# Substitutions in an antibody Fv modelled against a RelE/ParE family toxin

The surface covered by this antibody Fv comprises an N-terminal strand, the loop that follows it, neighbouring helices and the C-terminal end of the target, a type II toxin-antitoxin RelE/ParE family toxin from Aurantimicrobium. All structures and binding effects described here are computed, not measured.

Target sequence: MTTTIPWIFYVSEVGRPVVQREIEKLKLDRYELVVFERVLLRLEAQDSTWHDSTYLGREIWEARIRLINRQVRVLYSMELEERIHLALLAAVKKTQKVPQQWITLALARRSSWRSRMDERD

Starting Fv: VH: EVKLEESGGGLVQAGGSMKLSCVASGFTLSKYAMNWVRQSPEKGLEWVAEIWADDKGAATHYAESVKGRFSISRDDSRSTVYLQMNNLRAEDTGIYYCTRALRKSQPLLGYWGQGTSVTVSS VL: DIVLTQSPASLAVSPGQRATISCRPSESLLGGIAGYFNWFQQKPGQPPKLLIYARLILASGVPARFTGSGSGTDFSLNIHPMEEDDIAMYFCQQRYSDISTFGGGTKLEIK

The two are predicted to dock like this:
Amino acid sequence: MTTTIPWIFYVSEVGRPVVQREIEKLKLDRYELVVFERVLLRLEAQDSTWHDSTYLGREIWEARIRLINRQVRVLYSMELEERIHLALLAAVKKTQKVPQQWITLALARRSSWRSRMDERD
Amino acid sequence: EVKLEESGGGLVQAGGSMKLSCVASGFTLSKYAMNWVRQSPEKGLEWVAEIWADDKGAATHYAESVKGRFSISRDDSRSTVYLQMNNLRAEDTGIYYCTRALRKSQPLLGYWGQGTSVTVSS
Amino acid sequence: DIVLTQSPASLAVSPGQRATISCRPSESLLGGIAGYFNWFQQKPGQPPKLLIYARLILASGVPARFTGSGSGTDFSLNIHPMEEDDIAMYFCQQRYSDISTFGGGTKLEIK
Repeated sequence: MTTTIPWIFYVSEVGRPVVQREIEKLKLDRYELVVFERVLLRLEAQDSTWHDSTYLGREIWEARIRLINRQVRVLYSMELEERIHLALLAAVKKTQKVPQQWITLALARRSSWRSRMDERD
Repeated sequence: EVKLEESGGGLVQAGGSMKLSCVASGFTLSKYAMNWVRQSPEKGLEWVAEIWADDKGAATHYAESVKGRFSISRDDSRSTVYLQMNNLRAEDTGIYYCTRALRKSQPLLGYWGQGTSVTVSS
Repeated sequence: DIVLTQSPASLAVSPGQRATISCRPSESLLGGIAGYFNWFQQKPGQPPKLLIYARLILASGVPARFTGSGSGTDFSLNIHPMEEDDIAMYFCQQRYSDISTFGGGTKLEIK
């Protein structure tokens, strides 16, 4: 038995690691990577505070990574059958409100992921 | 059941060419990324090449050690993946495995064939 | 390419005891948790078998005595309790982007 719910990062239907590439484009320095990792690890361990994540509706959550000079968001879902956090999008938040197009994209990616899980052997 | 059967290995002189085949059954090949991985006593497991699922423009990727010499391809109508190996070197000697992704769009080497042996003599 | 350094190269463990195998990537994998980091088991005369994926998740049919852990540049595979069926080679593997690499392997034996 485990209480840890690990991360899996969404890949496209053809296998492109699109969320990993989104994170790479942020060009996080070493300190920023430590902060990023700590937030995701707290969520994995289910040891997070309300400061670490916010529910955005429609089964989409926002992980909140507060860096010195910017705010990073990872939009994710909790996939209960697989017992994972599915990272769906990563971006720098430039406004107070998460853009609707981020939520729309996250929902589309989640739908694509779930359809592939239903097509088992 | 998922089955992968490699063939085409054997003895070849350095500088020569060889084409490996991997016949797939028990699944729709076009929906899955496929890989070649080789193994030798000296270097252990080495990933060689990947071809993504074919929905037009399937991307290919290669280990640096084989780039420019090896070419991965797929013929989904024949349920077969190929590895064309050119300008072979002694260091290419090993057992070559064909692998399928565990699930669609997950880069996990979940299913493996039994391998085909390639020996490159000098 | 990211080099994965496994240690030890060989390990002998008494039945019922704990075996620990380390794998250290040459670069941090997106803060240690974002990559595709996996473990494979290979018994003599057989192809490798996926054991653990996503650092922590057991592949189907793998007993709970296997545990993956780690982040950053330090990953571990633990086997507890050690059983004779666990005699094998073990390899770590990563696929951070479109390039995959394996560790050099660890031979696990009964002491």

Binder residues are labelled HC (heavy chain) or LC (light chain), and unlabelled residues belong to the target. Numbering runs sequentially along each chain. Each design is compared with its parent, the best design up to that point.

## 1. LC p.Ser97Trp/p.Asp98Tyr

Predicted affinity rises with this CDR-L3 pair, which is carried forward. LC Ser97 only grazes Pro17 and Gln20, whereas tryptophan lies against helical Arg21 and Glu24, hydrogen-bonds to Glu24 and uses its backbone to bond to Gln20. LC Tyr98 gives up the aspartate's salt bridge with Arg21 and rests on Arg16 and Pro17. Broader coverage plausibly outweighs the lost charge pair, although the two contributions cannot be separated.

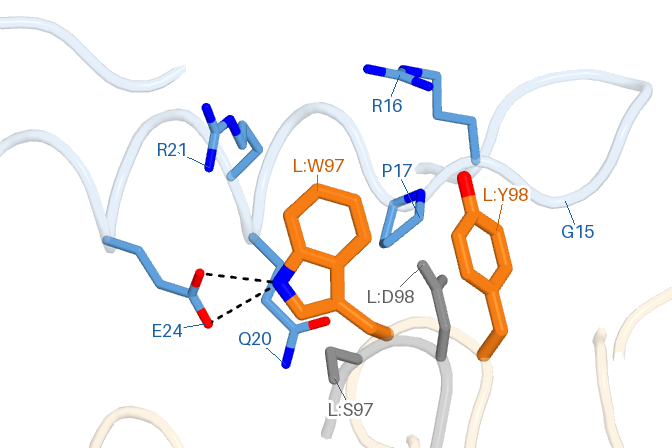
LC p.Ser97Trp/p.Asp98Tyr near Arg16, Pro17, Gln20, Arg21 and Glu24, with old side chains gray, new ones orange and target residues blue. Throughout, dashed lines are the polar contacts of just the one model drawn; the text goes by what most predictions agree on, which may be fewer bonds.

## 2. LC p.Arg95Tyr/p.Trp97Asn

Here predicted affinity falls, and the parent is kept. LC Tyr95, like the arginine it replaces, only brushes the target near Gly15. LC Asn97 stays close to Gln20, Arg21 and Glu24 but lacks the tryptophan's packing and hydrogen bonds. That loosening may explain the decline, though neither substitution is tested alone.

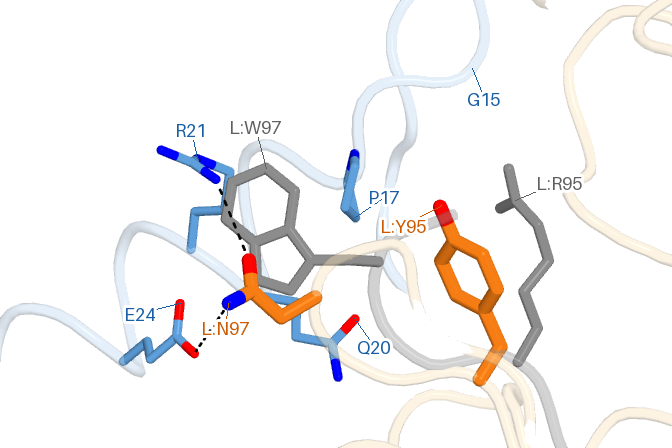
LC p.Arg95Tyr/p.Trp97Asn beside Gly15, Pro17, Gln20, Arg21 and Glu24.

## 3. HC p.Ser105Arg / LC p.Leu30Val

This combination lowers predicted affinity and is discarded. In CDR-H3, HC Arg105 extends the serine's contact with Trp113 to Arg116 and Met117, bringing a positive charge near a target arginine. In CDR-L1, shortening LC Leu30 removes its packing against Phe9 and leaves a faint contact with Ile23. Either charge repulsion or lost hydrophobic contact could be responsible.

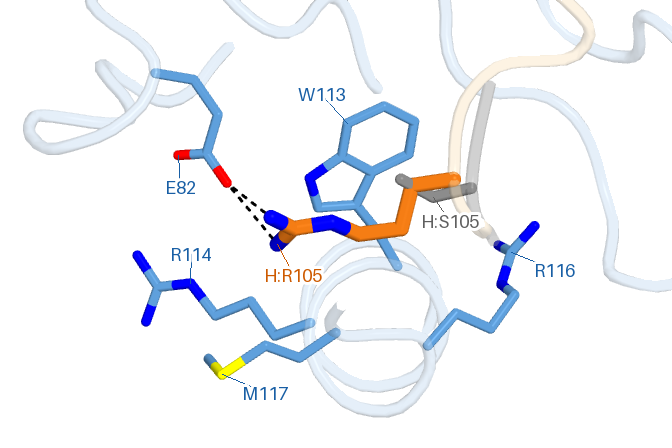
HC p.Ser105Arg with Trp113, Arg114, Arg116 and Met117.

## 4. HC p.Ala53Val / LC p.Trp97Asn

The pair raises predicted affinity and defines the new parent. HC Val53 in CDR-H2 lightly meets Glu13 and Val14, where alanine has no stable contact. LC Asn97 loses the tryptophan's side-chain contacts but this time keeps the backbone hydrogen bond to Gln20. Elsewhere, HC Ala59 reaches Val14 and HC Lys31 forms a salt bridge with Glu119. Since the same asparagine appears in design 2, its effect seems to depend on its surroundings, and a large ring is evidently dispensable here.

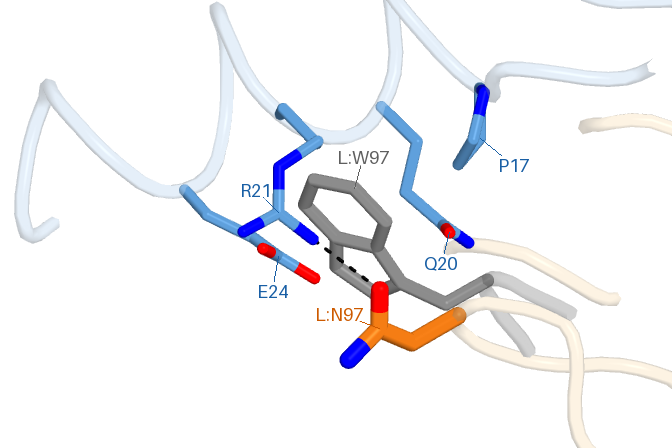
LC p.Trp97Asn facing Pro17, Gln20, Arg21 and Glu24.

## 5. HC p.Ala59Trp/p.Arg103Met

Predicted affinity is essentially unchanged, so the parent stays. HC Trp59 adds Arg16 to the alanine's contact with Val14, while HC Met103 lies against Met117 much as arginine does. HC Asp54, however, now sits near the similarly charged Glu13, and HC Gln106 leaves Met117. Small gains and losses may cancel.

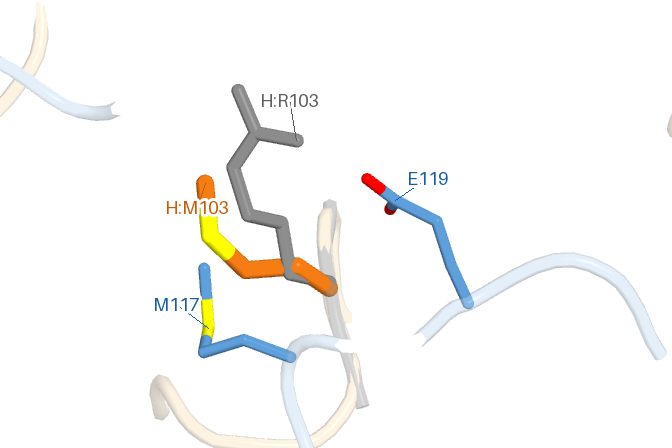
HC p.Arg103Met next to Met117 and Glu119.

## 6. LC p.Tyr98Leu

On its own, this substitution reduces predicted affinity, and tyrosine is retained. Leucine still touches Pro17 but no longer reaches Arg16. The salt bridge from HC Lys31 to Glu119 and the backbone hydrogen bond between LC Ala34 and Phe9 also disappear. A flat aromatic ring probably fits this proline-containing loop better than a branched aliphatic group.

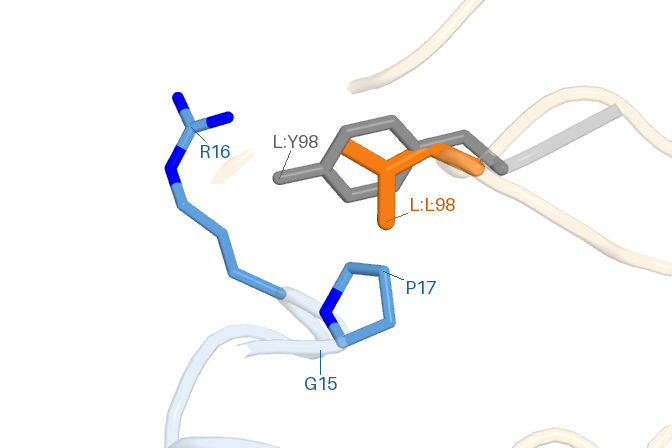
LC p.Tyr98Leu against Gly15, Arg16 and Pro17.

## 7. LC p.Ala34Ile

Predicted affinity falls, and the substitution is dropped. In CDR-L1, LC Ala34 both touches Phe9 and pairs with its backbone. Isoleucine keeps the side-chain contact, reaches Gln20 and Ile23 and gains a backbone hydrogen bond to Gln20, but loses the pairing with the strand. Neighbouring LC Ile33 also leaves Glu37. The added bulk may displace the loop, so that touching more of the target brings no benefit.

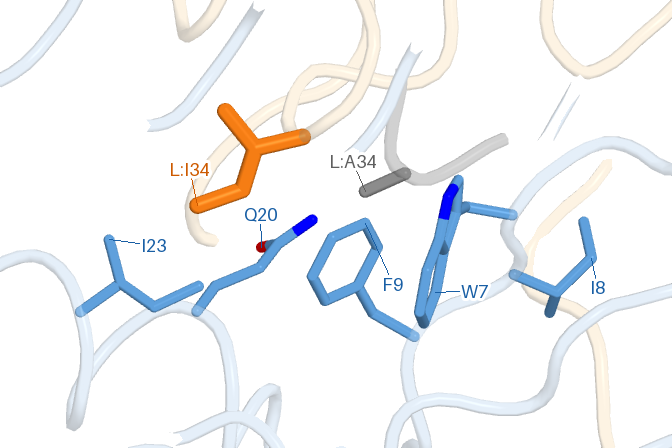
LC p.Ala34Ile among Trp7, Ile8, Phe9, Gln20 and Ile23.

## 8. HC p.Asp54Val / LC p.Ala54Arg

A steep fall in predicted affinity rules this design out. In the parent, HC Asp54 contacts Val14, and LC Ala54 in CDR-L2 sits against Pro6 and Ile8. The variant cannot be placed reliably on the target, so its contacts offer no explanation. A long, charged arginine might fit poorly against that nonpolar patch, but the valine could also contribute.

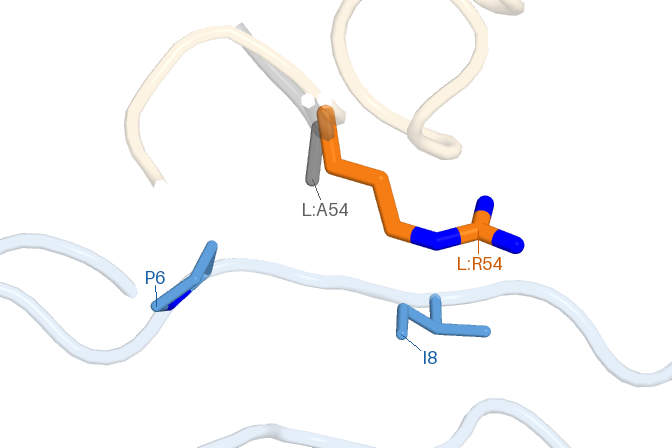
LC p.Ala54Arg with Pro6 and Ile8.

## 9. HC p.Trp52Leu

With this single substitution predicted affinity rises, and leucine is carried forward. HC Trp52 covers Val14 and Gly15, whereas leucine contacts only Gly15. HC Val53 now settles against Val14 and forms a backbone-to-backbone hydrogen bond with it, and HC Asp55 meets Val14 as HC Asp54 and HC Ala59 withdraw. The smaller side chain apparently lets CDR-H2 approach the target loop closely enough for their main chains to pair.

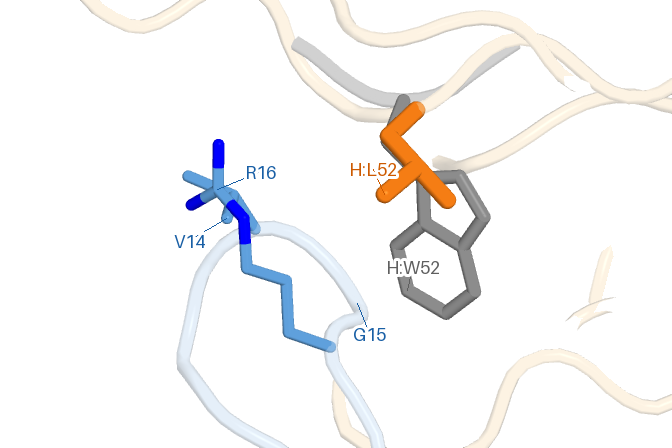
HC p.Trp52Leu at Val14, Gly15 and Arg16, with the old binder superimposed on the new pose.

## 10. LC p.Ala34Gly/p.Leu56Tyr

These substitutions leave predicted affinity about level and are not adopted. In the current parent, LC Ala34 touches Phe9 and its backbone bonds to Gln20; glycine exchanges both for backbone pairing with Phe9. LC Tyr56 keeps the leucine's contact with Pro6 but trades Glu44 for Thr4. Both changes seem to redistribute contacts without improving the fit.

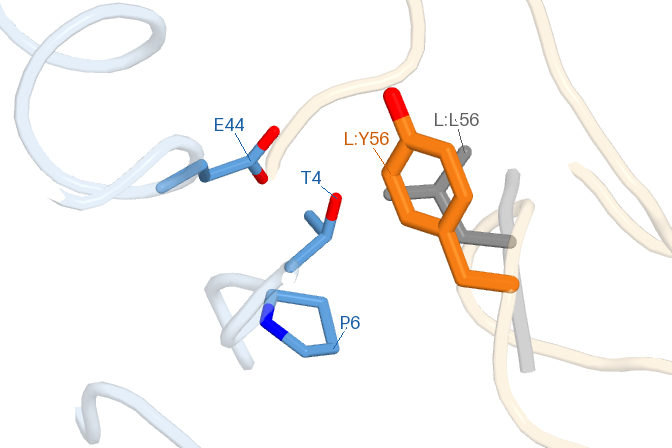
LC p.Leu56Tyr near Thr4, Pro6 and Glu44.

## 11. HC p.Leu102Arg / LC p.Arg95Tyr

Predicted affinity rises, making this design the parent. HC Leu102 has no lasting contact, but arginine forms a salt bridge with Asp121 at the target's acidic C terminus. Nearby, HC Phe27 and HC Thr28 engage Glu119, the latter through hydrogen bonds, while HC Arg103 loses its packing against Met117. LC Tyr95 rests on Pro17, which arginine merely skims. Anchoring the tail is a plausible cause, but the tyrosine, despite its presence in design 2, may share the credit.

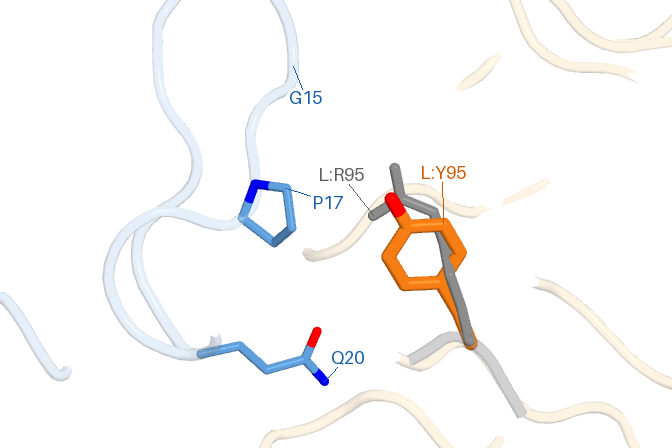
LC p.Arg95Tyr beside Gly15, Pro17 and Gln20.

## 12. LC p.Tyr53Phe

Removing this framework hydroxyl has no appreciable effect on predicted affinity, and the parent is retained. Either ring makes only glancing contact with Ile8. Although some contacts shift elsewhere, the hydroxyl appears to contribute little at this margin of the interface.

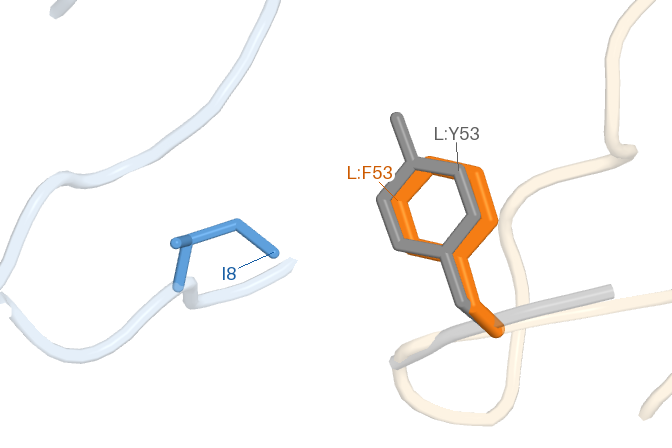
LC p.Tyr53Phe next to Ile8.

## 13. HC p.Arg100Tyr / LC p.Leu30Met

Predicted affinity holds steady, and neither substitution is kept. HC Tyr100 loses the arginine's hydrogen bond to the Glu119 backbone and only grazes Arg120. HC Thr28 also releases Glu119, although HC Tyr32 gains contacts with Met117 and Glu119. LC Met30 preserves the leucine's contact with Ile23 and extends to Glu24. These additions may offset the lost hydrogen bonds.

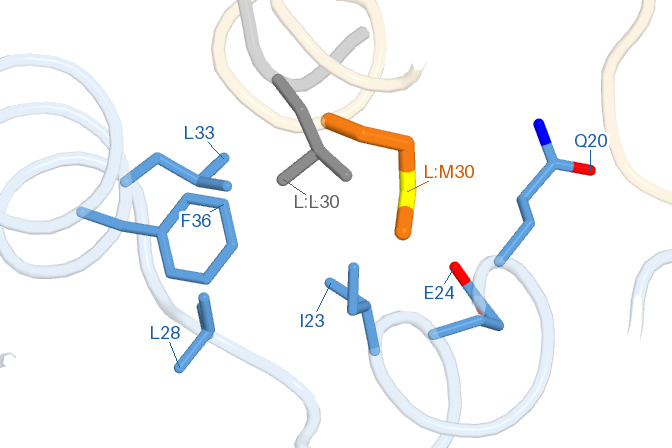
LC p.Leu30Met along Gln20, Ile23, Glu24, Leu28, Leu33 and Phe36.

## 14. HC p.Ala33Ile/p.Lys104Leu

The outcome is a fall in predicted affinity, and the parent stands. HC Ile33 in CDR-H1 contacts Gly15, whereas alanine only brushes Val14. HC Lys104 forms a salt bridge with Glu82, bonds to Trp113 through its backbone and lies along Trp113 and Arg116; leucine retains only the Arg116 contact. HC Phe27 and HC Thr28 also lose Glu119. Removing the charge is a likely cause, although crowding by the isoleucine cannot be excluded.

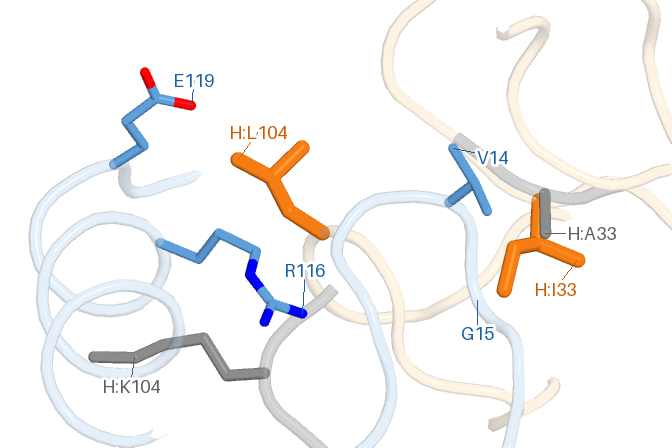
HC p.Ala33Ile/p.Lys104Leu with Val14, Gly15, Arg116 and Glu119, the old binder being superimposed on the new pose.

## The resulting Fv and the preferences of the target

Design 11 is the best overall, with a confidently modelled interface and predicted affinity far above that of the starting Fv. It carries HC p.Trp52Leu/p.Ala53Val/p.Leu102Arg and LC p.Arg95Tyr/p.Ser97Asn/p.Asp98Tyr.

Final Fv: VH: EVKLEESGGGLVQAGGSMKLSCVASGFTLSKYAMNWVRQSPEKGLEWVAEILVDDKGAATHYAESVKGRFSISRDDSRSTVYLQMNNLRAEDTGIYYCTRARRKSQPLLGYWGQGTSVTVSS VL: DIVLTQSPASLAVSPGQRATISCRPSESLLGGIAGYFNWFQQKPGQPPKLLIYARLILASGVPARFTGSGSGTDFSLNIHPMEEDDIAMYFCQQYYNYISTFGGGTKLEIK

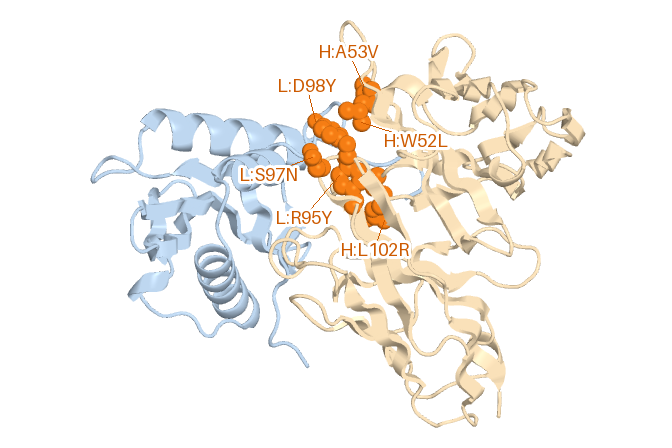
The final complex, with the target pale blue, the binder pale orange and side chains that differ from the start as orange spheres.

Along the target's strand and the adjacent helix, the predictions favor a close nonpolar fit. LC Ile33 meets Trp7, Leu40 and Leu41, LC Ala34 meets Phe9, and LC Leu56 and LC Ile57 cover Pro6, with LC Arg55 pairing with Glu44 alongside. At Val14 and Gly15 they favor moderate aliphatic side chains, HC Leu52 and HC Val53, that allow backbone pairing. Pro17 suits aromatic rings, best supported at LC Tyr98 and more tentatively at LC Tyr95, while LC Asn97 supplies hydrogen bonds to Gln20 and Arg21. The acidic groups are met by positive charges and hydrogen-bond donors: HC Arg102 at Asp121, HC Arg103 at Glu13, HC Lys104 at Glu82, and HC Thr28 and HC Arg100 at Glu119.

The clearest features to avoid, on these predictions, are tryptophan at HC 52, isoleucine-sized bulk at LC 34 and leucine in place of the ring at LC 98. Paired substitutions add less certain warnings against arginine at LC 54 or HC 105, valine at HC 54 or LC 30, extra bulk at HC 33 and loss of the charge at HC 104.